Sixteen questions about a nanobody and a HicA toxin

The target is a HicA family toxin, part of a type II toxin-antitoxin system from Gammaproteobacteria.

Target sequence: MSKQFSQFSYPLIKRVLVEKLGFKMVEVPGSHYVFTHQDSNTLFPLPILPHQKNIALMNYRTIYNILDKRGIISKNAFQALLTEELKTILTKR

Starting nanobody, numbered sequentially along the chain shown: QVQLVESGGGLVQVGGSLRLSCVVSGSISNTYVIGWYRQAPGKRREMVADITALGSTSYAGSVKGRFTISRDNAKKTSYLQMNNVKPEDTGVYYCRLILSRSYWGQGTQVTVSS

The predicted pose of the binder on its target:
């Protein structure tokens, strides 16, 4: 299967997770980010990648499946928040 | 202090309709996602529908085409219109605000009878 990417960048994902959904993010220097959500006891790592790079589709699906399974937010609502936030950033001028 | 109060539950015949309401009180902006969840006896609470502050909706497959979620941000109220109800729709229905912290209502019972 050829590699596929979502329409969402890592900075956008981080912004929604931290600012909208209450995640805390800690960087492990030179390695990865760790995202934690206290109310659901959820934890997952994400690789440190350039800010302008979109997240790989498989990693994006892993994130929304975790959010849904842990009861944080549904898959479709998470995608809607990302789409809405992306529009806000693009129209901020 | 944020509070959510569900109402509109009750007894409804199979194939009938019922409208649930969730009123949000307290000092909170309208930026949250509102979700409706339900729990049948002996089962896990499951998502039914949700709606973003900008009006994007999603539904569980079991209710798609039969239920409609809406919100009125000025009234701080969400509605769940339940049409063509089935026995499996029986349960306690909860509204939820999804934000950096979740807030839940106390629930309203829906019972579908033949």
């Amino acid at each position: 299967m050829s590699k596929q990417f979502s329409q969402f960048s890592y900075p956008l994902i981080k912004r929604v997770l931290v600012e909208k959904l209450g995640f805390k993010m800690v960087e492990v220097p030179g390695s990865h980010y760790v995202f934690t959500h206290q109310d659901s006891n959820t934890l997952f790592p994400l690789p440190i990648l350039p800010h302008q790079k979109n997240i790989a589709l498989m990693n994006y699906r892993t994130i929304y499946n975790i959010l849904d399974k842990r009861g944080i937010i549904s898959k479709n609502a998470f995608q809607a928040l990302l789409t809405e936030e992306l529009k806000t950033i693009l129209t901020k001028r | 202090q944020v509070q959510l109060v569900e109402s509109g539950g009750g007894l409804v015949q199979v194939g009938g309709s019922l409208r649930l309401s969730c009123v949000v009180s307290g000092s909170i902006s309208n930026t949250y996602v509102i979700g409706w969840y339900r729990q049948a006896p002996g089962k896990r609470r499951e998502m039914v529908a949700d709606i973003t502050a900008l009006g994007s909706t999603s539904y569980a497959g079991s209710v798609k085409g039969r239920f409609t979620i809406s919100r009125d941000n000025a009234k701080k109220t969400s509605y769940l219109q339940m049409n063509n109800v089935k026995p499996e729709d029986t349960g306690v229905y909860y509204c939820r605000l999804i934000l950096s912290r979740s807030y839940w209502g106390q629930g309203t019972q829906v019972t579908v009878s033949s």

Every structure here, and every verdict on whether a change helps or hurts binding, is computed rather than measured.

What happens with leucine in place of Val33, in CDR1, and alanine in place of Arg101, in CDR3? The double mutant is expected to bind far more weakly, so the starting design remains the current lead. In that lead, the binder's Val33 packs against the target's Leu81, while Arg101 only grazes the target's Asp39. The model settles on no reliable arrangement for the mutant. Leucine is bulkier than valine and may not fit, but the two mutations can't be separated.

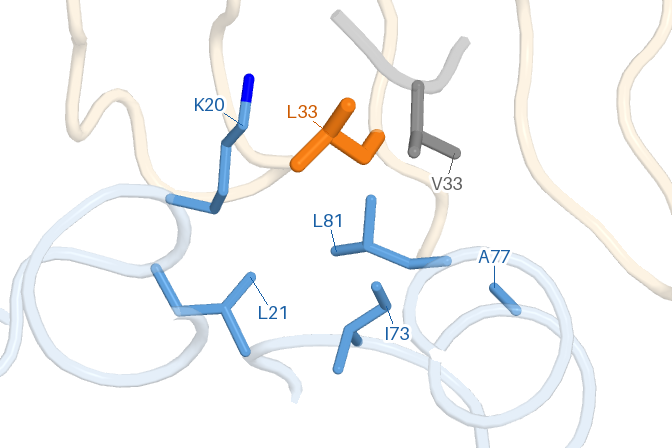
Leucine (orange) in place of Val33 (gray) on the binder, near the target's Lys20, Leu21, Ile73, Ala77 and Leu81 (blue). Only one of the repeated predictions is pictured each time, with dashes for its possible hydrogen bonds; the discussion ignores those that don't recur across predictions.

Can CDR2 take isoleucine in place of Leu54 while CDR3 takes threonine in place of Arg101? Predicted affinity drops sharply, and the lead stays as it was. The binder's Leu54 lies against the target's Glu84, and Arg101 has its slight contact with Asp39. No trustworthy pose emerges for the pair, so the new contacts are unknown. Isoleucine is as greasy as leucine but branches differently, and that change of shape may matter here.

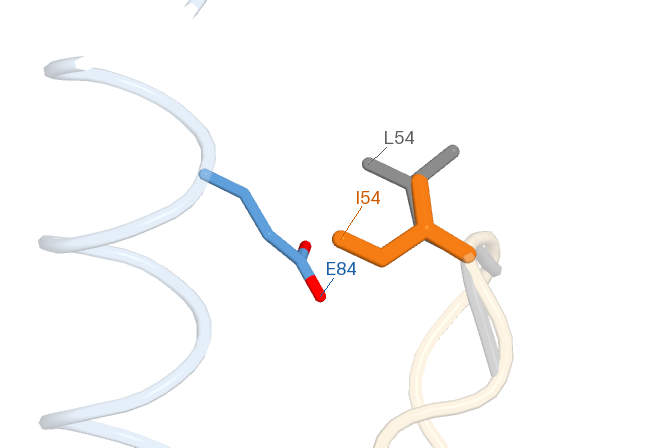
Isoleucine in place of the binder's Leu54, laid onto the earlier design's pose beside the target's Glu84.

How about two neighboring changes in CDR3, leucine in place of Ile98 and aspartate in place of Ser100? The modelled interaction becomes much weaker, and this mutant is set aside. In the lead, Ile98 packs on the target's Ile73, and Ser100 pairs backbone to backbone with the target's Lys20. The mutant's pose is too uncertain to read. An aspartate near a lysine might be expected to help, so the contacts do not explain this result.

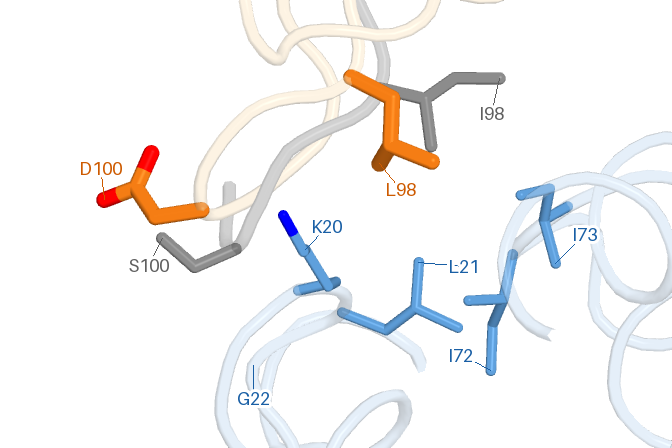
Leucine in place of Ile98 and aspartate in place of Ser100 on the binder, laid onto the earlier pose near the target's Lys20, Leu21, Gly22, Ile72 and Ile73.

Would CDR3 work with leucine in place of Arg96 and phenylalanine in place of Ile98? This combination is expected to reduce affinity severely, leaving the lead unchanged. The side chain of the binder's Arg96 hydrogen-bonds to the backbone of the target's Gly71 and Ile72, and Ile98 packs on Ile73. Again the model offers no dependable pose. Leucine cannot make arginine's hydrogen bonds, which is a likely part of the loss, though the phenylalanine may share the blame.

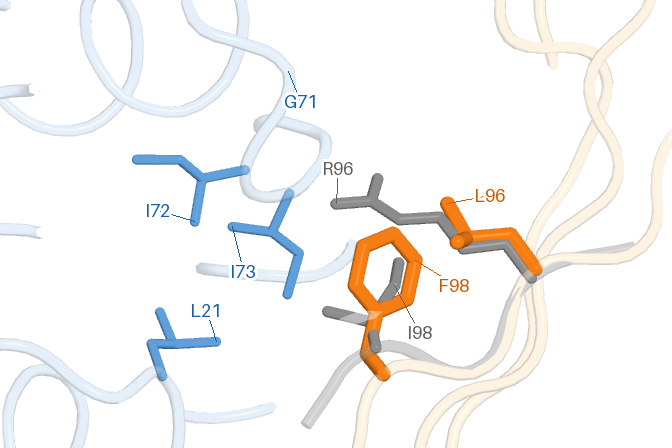
Leucine in place of Arg96 and phenylalanine in place of Ile98 on the binder, laid onto the earlier pose near the target's Leu21, Gly71, Ile72 and Ile73.

What if alanine stands in place of Val33 in CDR1, with isoleucine in place of Leu99 in CDR3? Binding is predicted to suffer badly, and the lead holds. Val33 supplies the packing on the target's Leu81, whereas Leu99 has only light contact with Lys20 and Leu21. The mutant's own contacts cannot be read with confidence. Alanine is smaller than valine and probably fills less of the space by Leu81, but this pair alone cannot show which mutation does the harm.

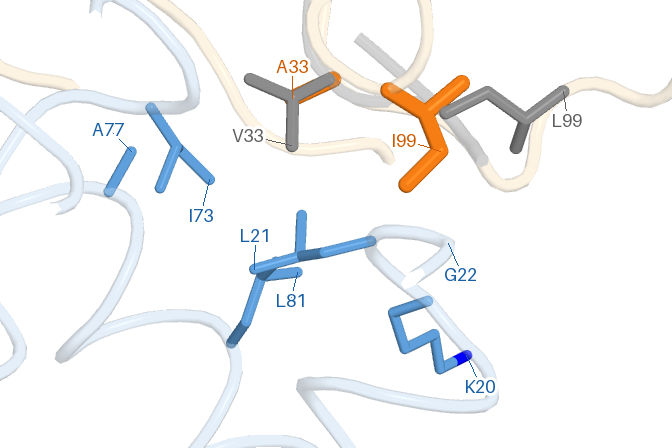
Alanine in place of Val33 and isoleucine in place of Leu99 on the binder, laid onto the earlier pose near the target's Lys20, Leu21, Gly22, Ile73, Ala77 and Leu81.

And alanine in place of Val33 with nothing else altered? The modelled interaction is still far weaker, so the lead keeps its valine. Here the loss belongs to one mutation: trimming the side chain that packs on the target's Leu81 is enough to leave the model without a firm pose. The simplest inference is that the lost greasy surface matters.

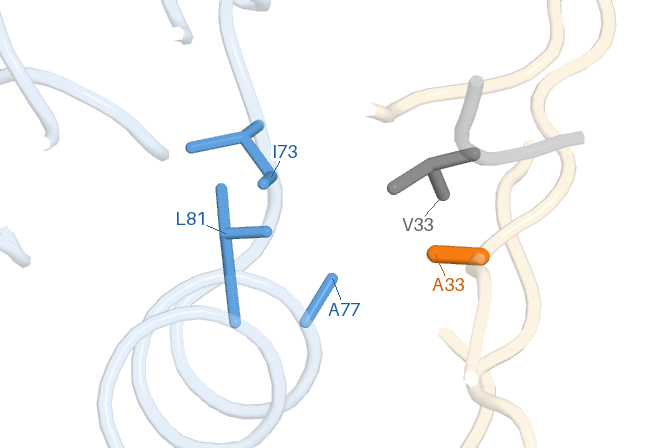
Alanine in place of the binder's Val33, near the target's Ile73, Ala77 and Leu81.

Does the interface accept isoleucine in place of Leu54, in CDR2, together with phenylalanine in place of Leu99, in CDR3? The mutant is expected to have lower affinity, a plain loss rather than a drastic one, and it is not carried forward. Leu54 is the residue resting on the target's Glu84, and Leu99 lightly touches Lys20 and Leu21. The pose is again unclear. Phenylalanine's larger ring may crowd its surroundings, but the altered shape at position 54 is an equally open explanation.

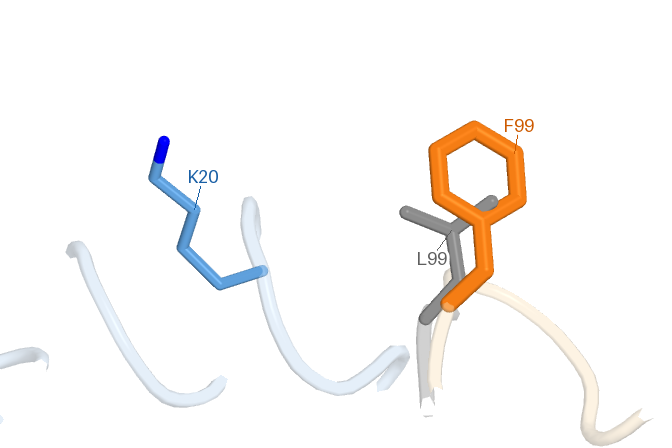
Phenylalanine in place of the binder's Leu99, laid onto the earlier design's pose beside the target's Lys20.

Could tyrosine in place of Ser56, in CDR2, go with alanine in place of Arg96, in CDR3? Predicted binding falls steeply, and the lead survives. Ser56 hydrogen-bonds to the target's Glu84, and Arg96 holds the backbone of Gly71 and Ile72. The mutant yields no pose worth interpreting. Alanine has no polar group with which to replace arginine's hydrogen bonds, which probably contributes, while the effect of the tyrosine stays hidden.

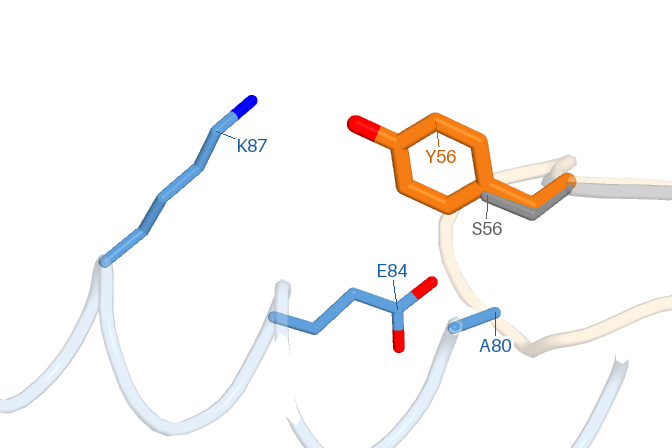
Tyrosine in place of the binder's Ser56, laid onto the earlier design's pose near the target's Ala80, Glu84 and Lys87.

Is isoleucine in place of Val33, in CDR1, a tolerable swap? On its own it is predicted to weaken binding greatly, so valine stays in the lead. The original residue packs on the target's Leu81, and the model cannot place the replacement confidently. Isoleucine is just one carbon larger than valine. Since the smaller alanine also fails by itself, the spot appears sensitive to size in both directions.

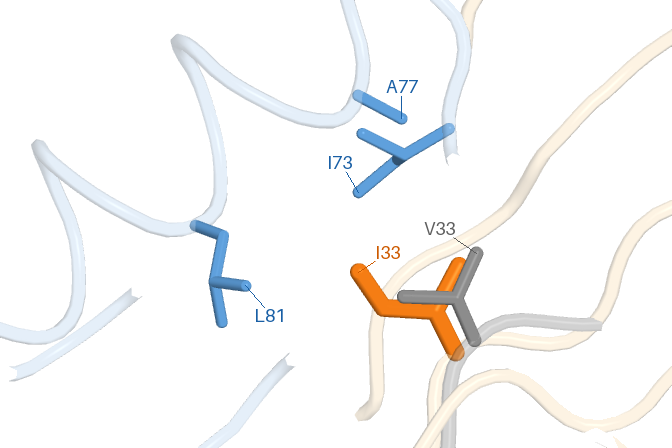
Isoleucine in place of the binder's Val33, near the target's Ile73, Ala77 and Leu81.

What do two glycines do, one in place of Ser58 in CDR2 and one in place of Ser100 in CDR3? The modelled interaction gets much stronger, and this double mutant becomes the current lead. At position 58, packing on the target's Asn76 fades to a light touch on Ser74 and Asn76. At position 100, the backbone pairing with Lys20 now takes in Glu19 too. Elsewhere on the binder, Val33 also packs on Ile73, the side chain of Tyr37 hydrogen-bonds to the backbone of Gly71, and Met47 packs on Ser74. In exchange, Thr52 loses its packing on Glu84, Ser56 its hydrogen bond to Glu84, and Ile98 its packing on Ile73. Removing two side chains may let the surfaces sit together better, but which glycine matters more is unknown.

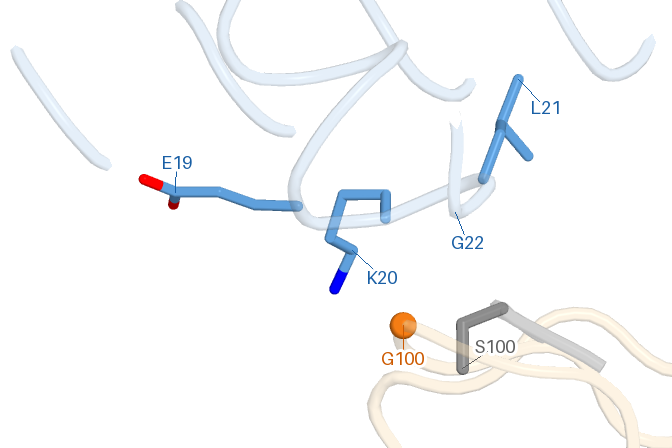
Glycine in place of the binder's Ser100, near the target's Glu19, Lys20, Leu21 and Gly22.

In this new lead, what does asparagine in place of Ser56, in CDR2, change? Expected affinity stays about level, so the lead is kept without it. Ser56 now merely brushes the target's Ala80 and Glu84. Asparagine packs on Ala80 and hydrogen-bonds to Glu84, yet these added contacts bring no predicted benefit. Perhaps the cost of ordering a longer polar side chain cancels the gain.

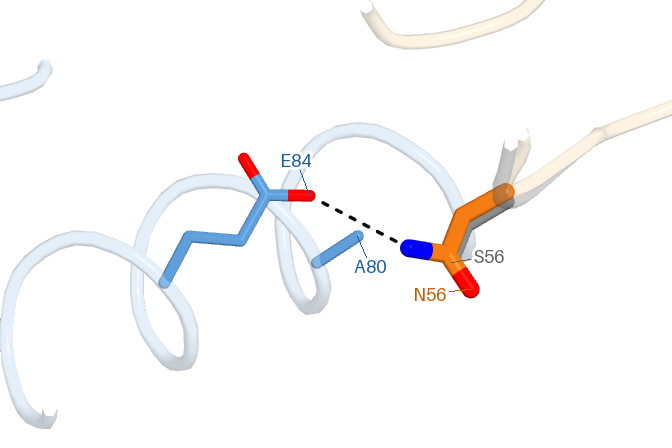
Asparagine in place of the binder's Ser56, near the target's Ala80 and Glu84.

How does the lead respond to valine in place of Thr31, in CDR1, and arginine in place of Ser56, in CDR2? The pair is expected to cut affinity heavily, and the lead is unchanged. Thr31's faint contact with the target's Lys20 disappears. Arg56 packs on and hydrogen-bonds to Asn76, but the whole binder shifts: Val33 trades Ile73 for Ala77, Tyr37 moves from the backbone of Gly71 to that of Ile72, and Thr52 gives up its hydrogen bond to Glu84 for packing on Ala80. The bulk of arginine may force this move, though the valine can't be ruled out.

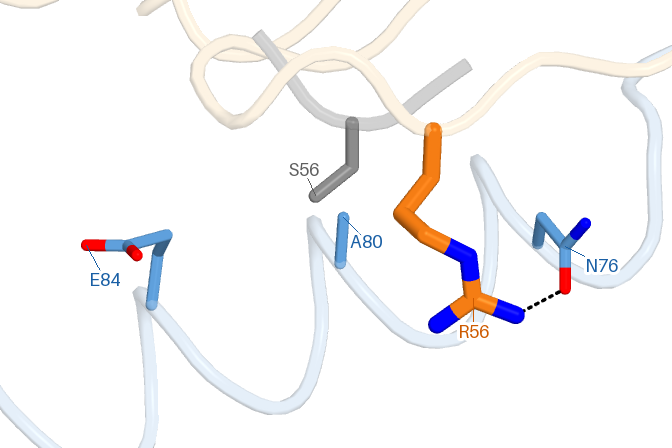
Arginine in place of the binder's Ser56, near the target's Asn76, Ala80 and Glu84.

Suppose glutamate takes the place of Leu54, in CDR2, and serine takes the place of Gly100, in CDR3. Does binding change? The prediction is close to a tie, so the lead is retained. Leu54's packing on the target's Glu84 is gone, and Glu54 finds no steady partner, as two negative charges would tend to repel. Ser100 only skims Glu19 and Lys20, where glycine had paired with both through its backbone. The binder settles into a shifted pose in which Thr31 packs on Glu84, Val33 on Ala77, and Tyr37 reaches the backbone of Ile72, while Thr52 loses its hydrogen bond to Glu84. The new contacts seem to offset the old.

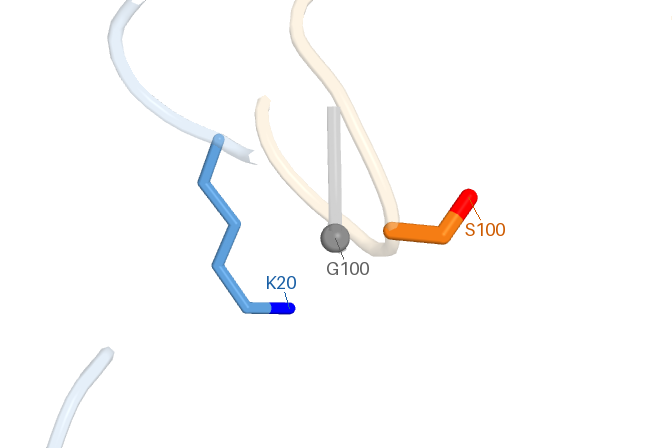
Serine in place of the binder's Gly100, with the old binder laid onto the new pose, beside the target's Lys20.

What does proline in place of Ala53, in CDR2, bring? The modelled interaction is strengthened, clearly though not dramatically, and the mutant takes over as the current lead. Ala53 had no steady contact with the target, and Pro53 makes only a light one with Leu81 and Glu84. Next door, the backbone of the binder's Leu54 gains a hydrogen bond to Glu84. Proline is stiffer than alanine, so it may help hold the loop in a shape that suits this contact.

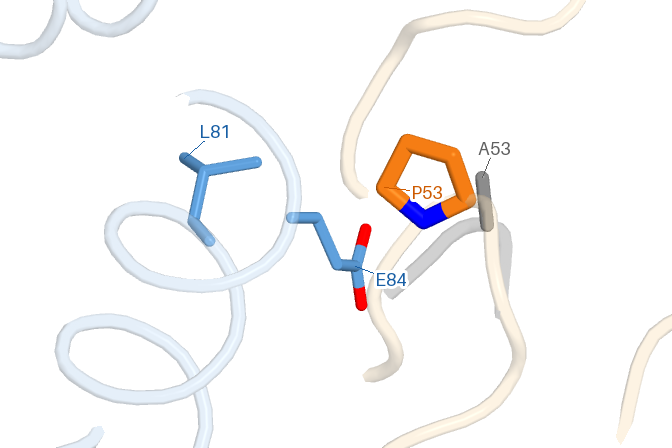
Proline in place of the binder's Ala53, near the target's Leu81 and Glu84.

Might glutamine in place of Leu54, in CDR2, suit the neighboring charge? Affinity is predicted to drop severely, and leucine remains in the lead. Gln54 still packs on the target's Glu84, but the backbone hydrogen bond from position 54 to Glu84 is lost, and so is Met47's packing on Ile72. A polar side chain looks like a poor substitute for a greasy one here, even beside an acidic residue.

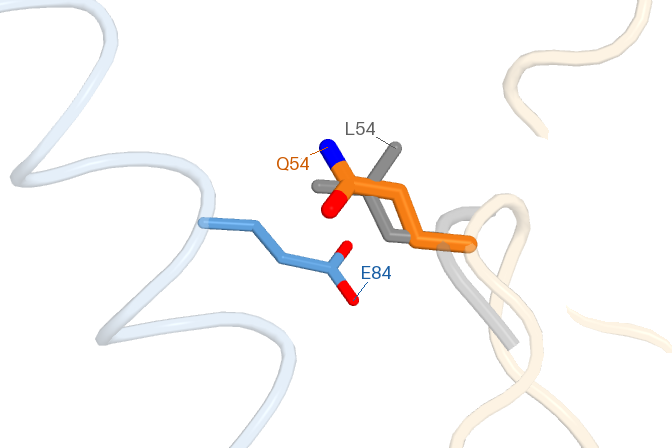
Glutamine in place of the binder's Leu54, beside the target's Glu84.

Finally, can aspartate stand in place of Gly58, in CDR2? It is expected to weaken binding greatly, and the lead is not replaced. Where glycine lightly touches the target's Ser74 and Asn76, Asp58 packs on Asn76 and hydrogen-bonds to it, and the binder's Leu99 gains packing on Lys20. Against that, Val33 loses Ile73, Tyr37 loses its hydrogen bond to the backbone of Gly71, and Met47 loses its packing on Gly71. The larger, charged side chain probably disturbs the fit around it, costing more than its own contacts return.

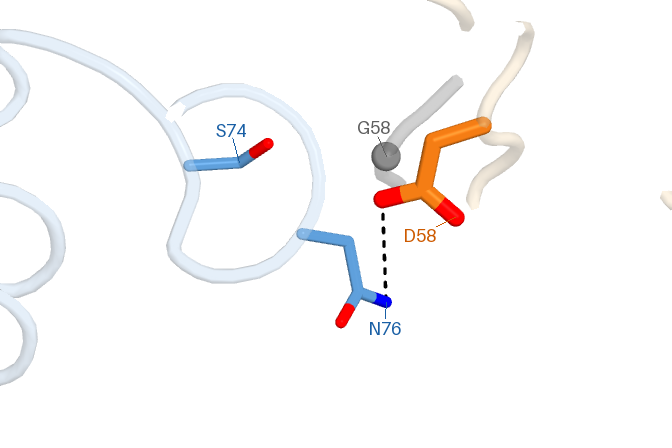
Aspartate in place of the binder's Gly58, near the target's Ser74 and Asn76.

The best design overall is therefore the starting nanobody with proline in place of Ala53, glycine in place of Ser58 and glycine in place of Ser100. Its predicted binding is much stronger than the starting design's.

Final nanobody: QVQLVESGGGLVQVGGSLRLSCVVSGSISNTYVIGWYRQAPGKRREMVADITPLGSTGYAGSVKGRFTISRDNAKKTSYLQMNNVKPEDTGVYYCRLILGRSYWGQGTQVTVSS

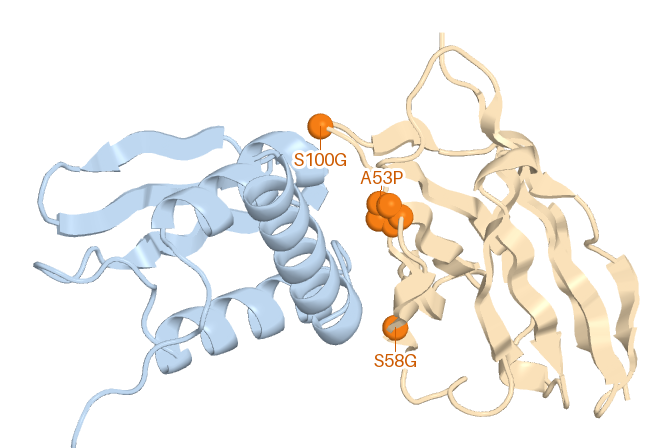
The whole final complex, with the target in pale blue, the binder in pale orange, and the binder's Pro53, Gly58 and Gly100 as orange spheres.

What does this target want from a binder? The predictions favor a compact greasy residue at position 33, against the target's Ile73 and Leu81. Valine fits, while alanine and isoleucine each fail alone, and leucine fails in a pair. At position 54 they favor leucine beside Glu84: glutamine fails alone, isoleucine fails in two pairs, and glutamate only breaks even, in a shifted pose with a second mutation present.

Around these, the predictions favor little bulk. Glycine at 58 and 100 arrives as a pair, so credit is shared, but aspartate at 58 is costly by itself. At 100, serine alongside Glu54 comes out level. Position 56 accepts serine or asparagine, while tyrosine and arginine appear only in losing pairs. Proline at 53 helps on its own, with little direct contact.

In CDR3, Arg96 looks worth keeping for its hydrogen bonds to the backbone of Gly71 and Ile72, and Ile98 for its greasy contact, which falls on Leu21 in the final design. Both were tested only in combinations, so that advice is less certain. Tyr37, Met47, Asp50 and Thr52 were never changed, but their modelled contacts with the 71 to 74 loop, Ala77 and Glu84 argue for leaving them alone. Above all, a new contact is not automatically a gain: Arg56 and Asp58 each reach Asn76, yet both mutants lose contacts elsewhere and are predicted to bind far more weakly.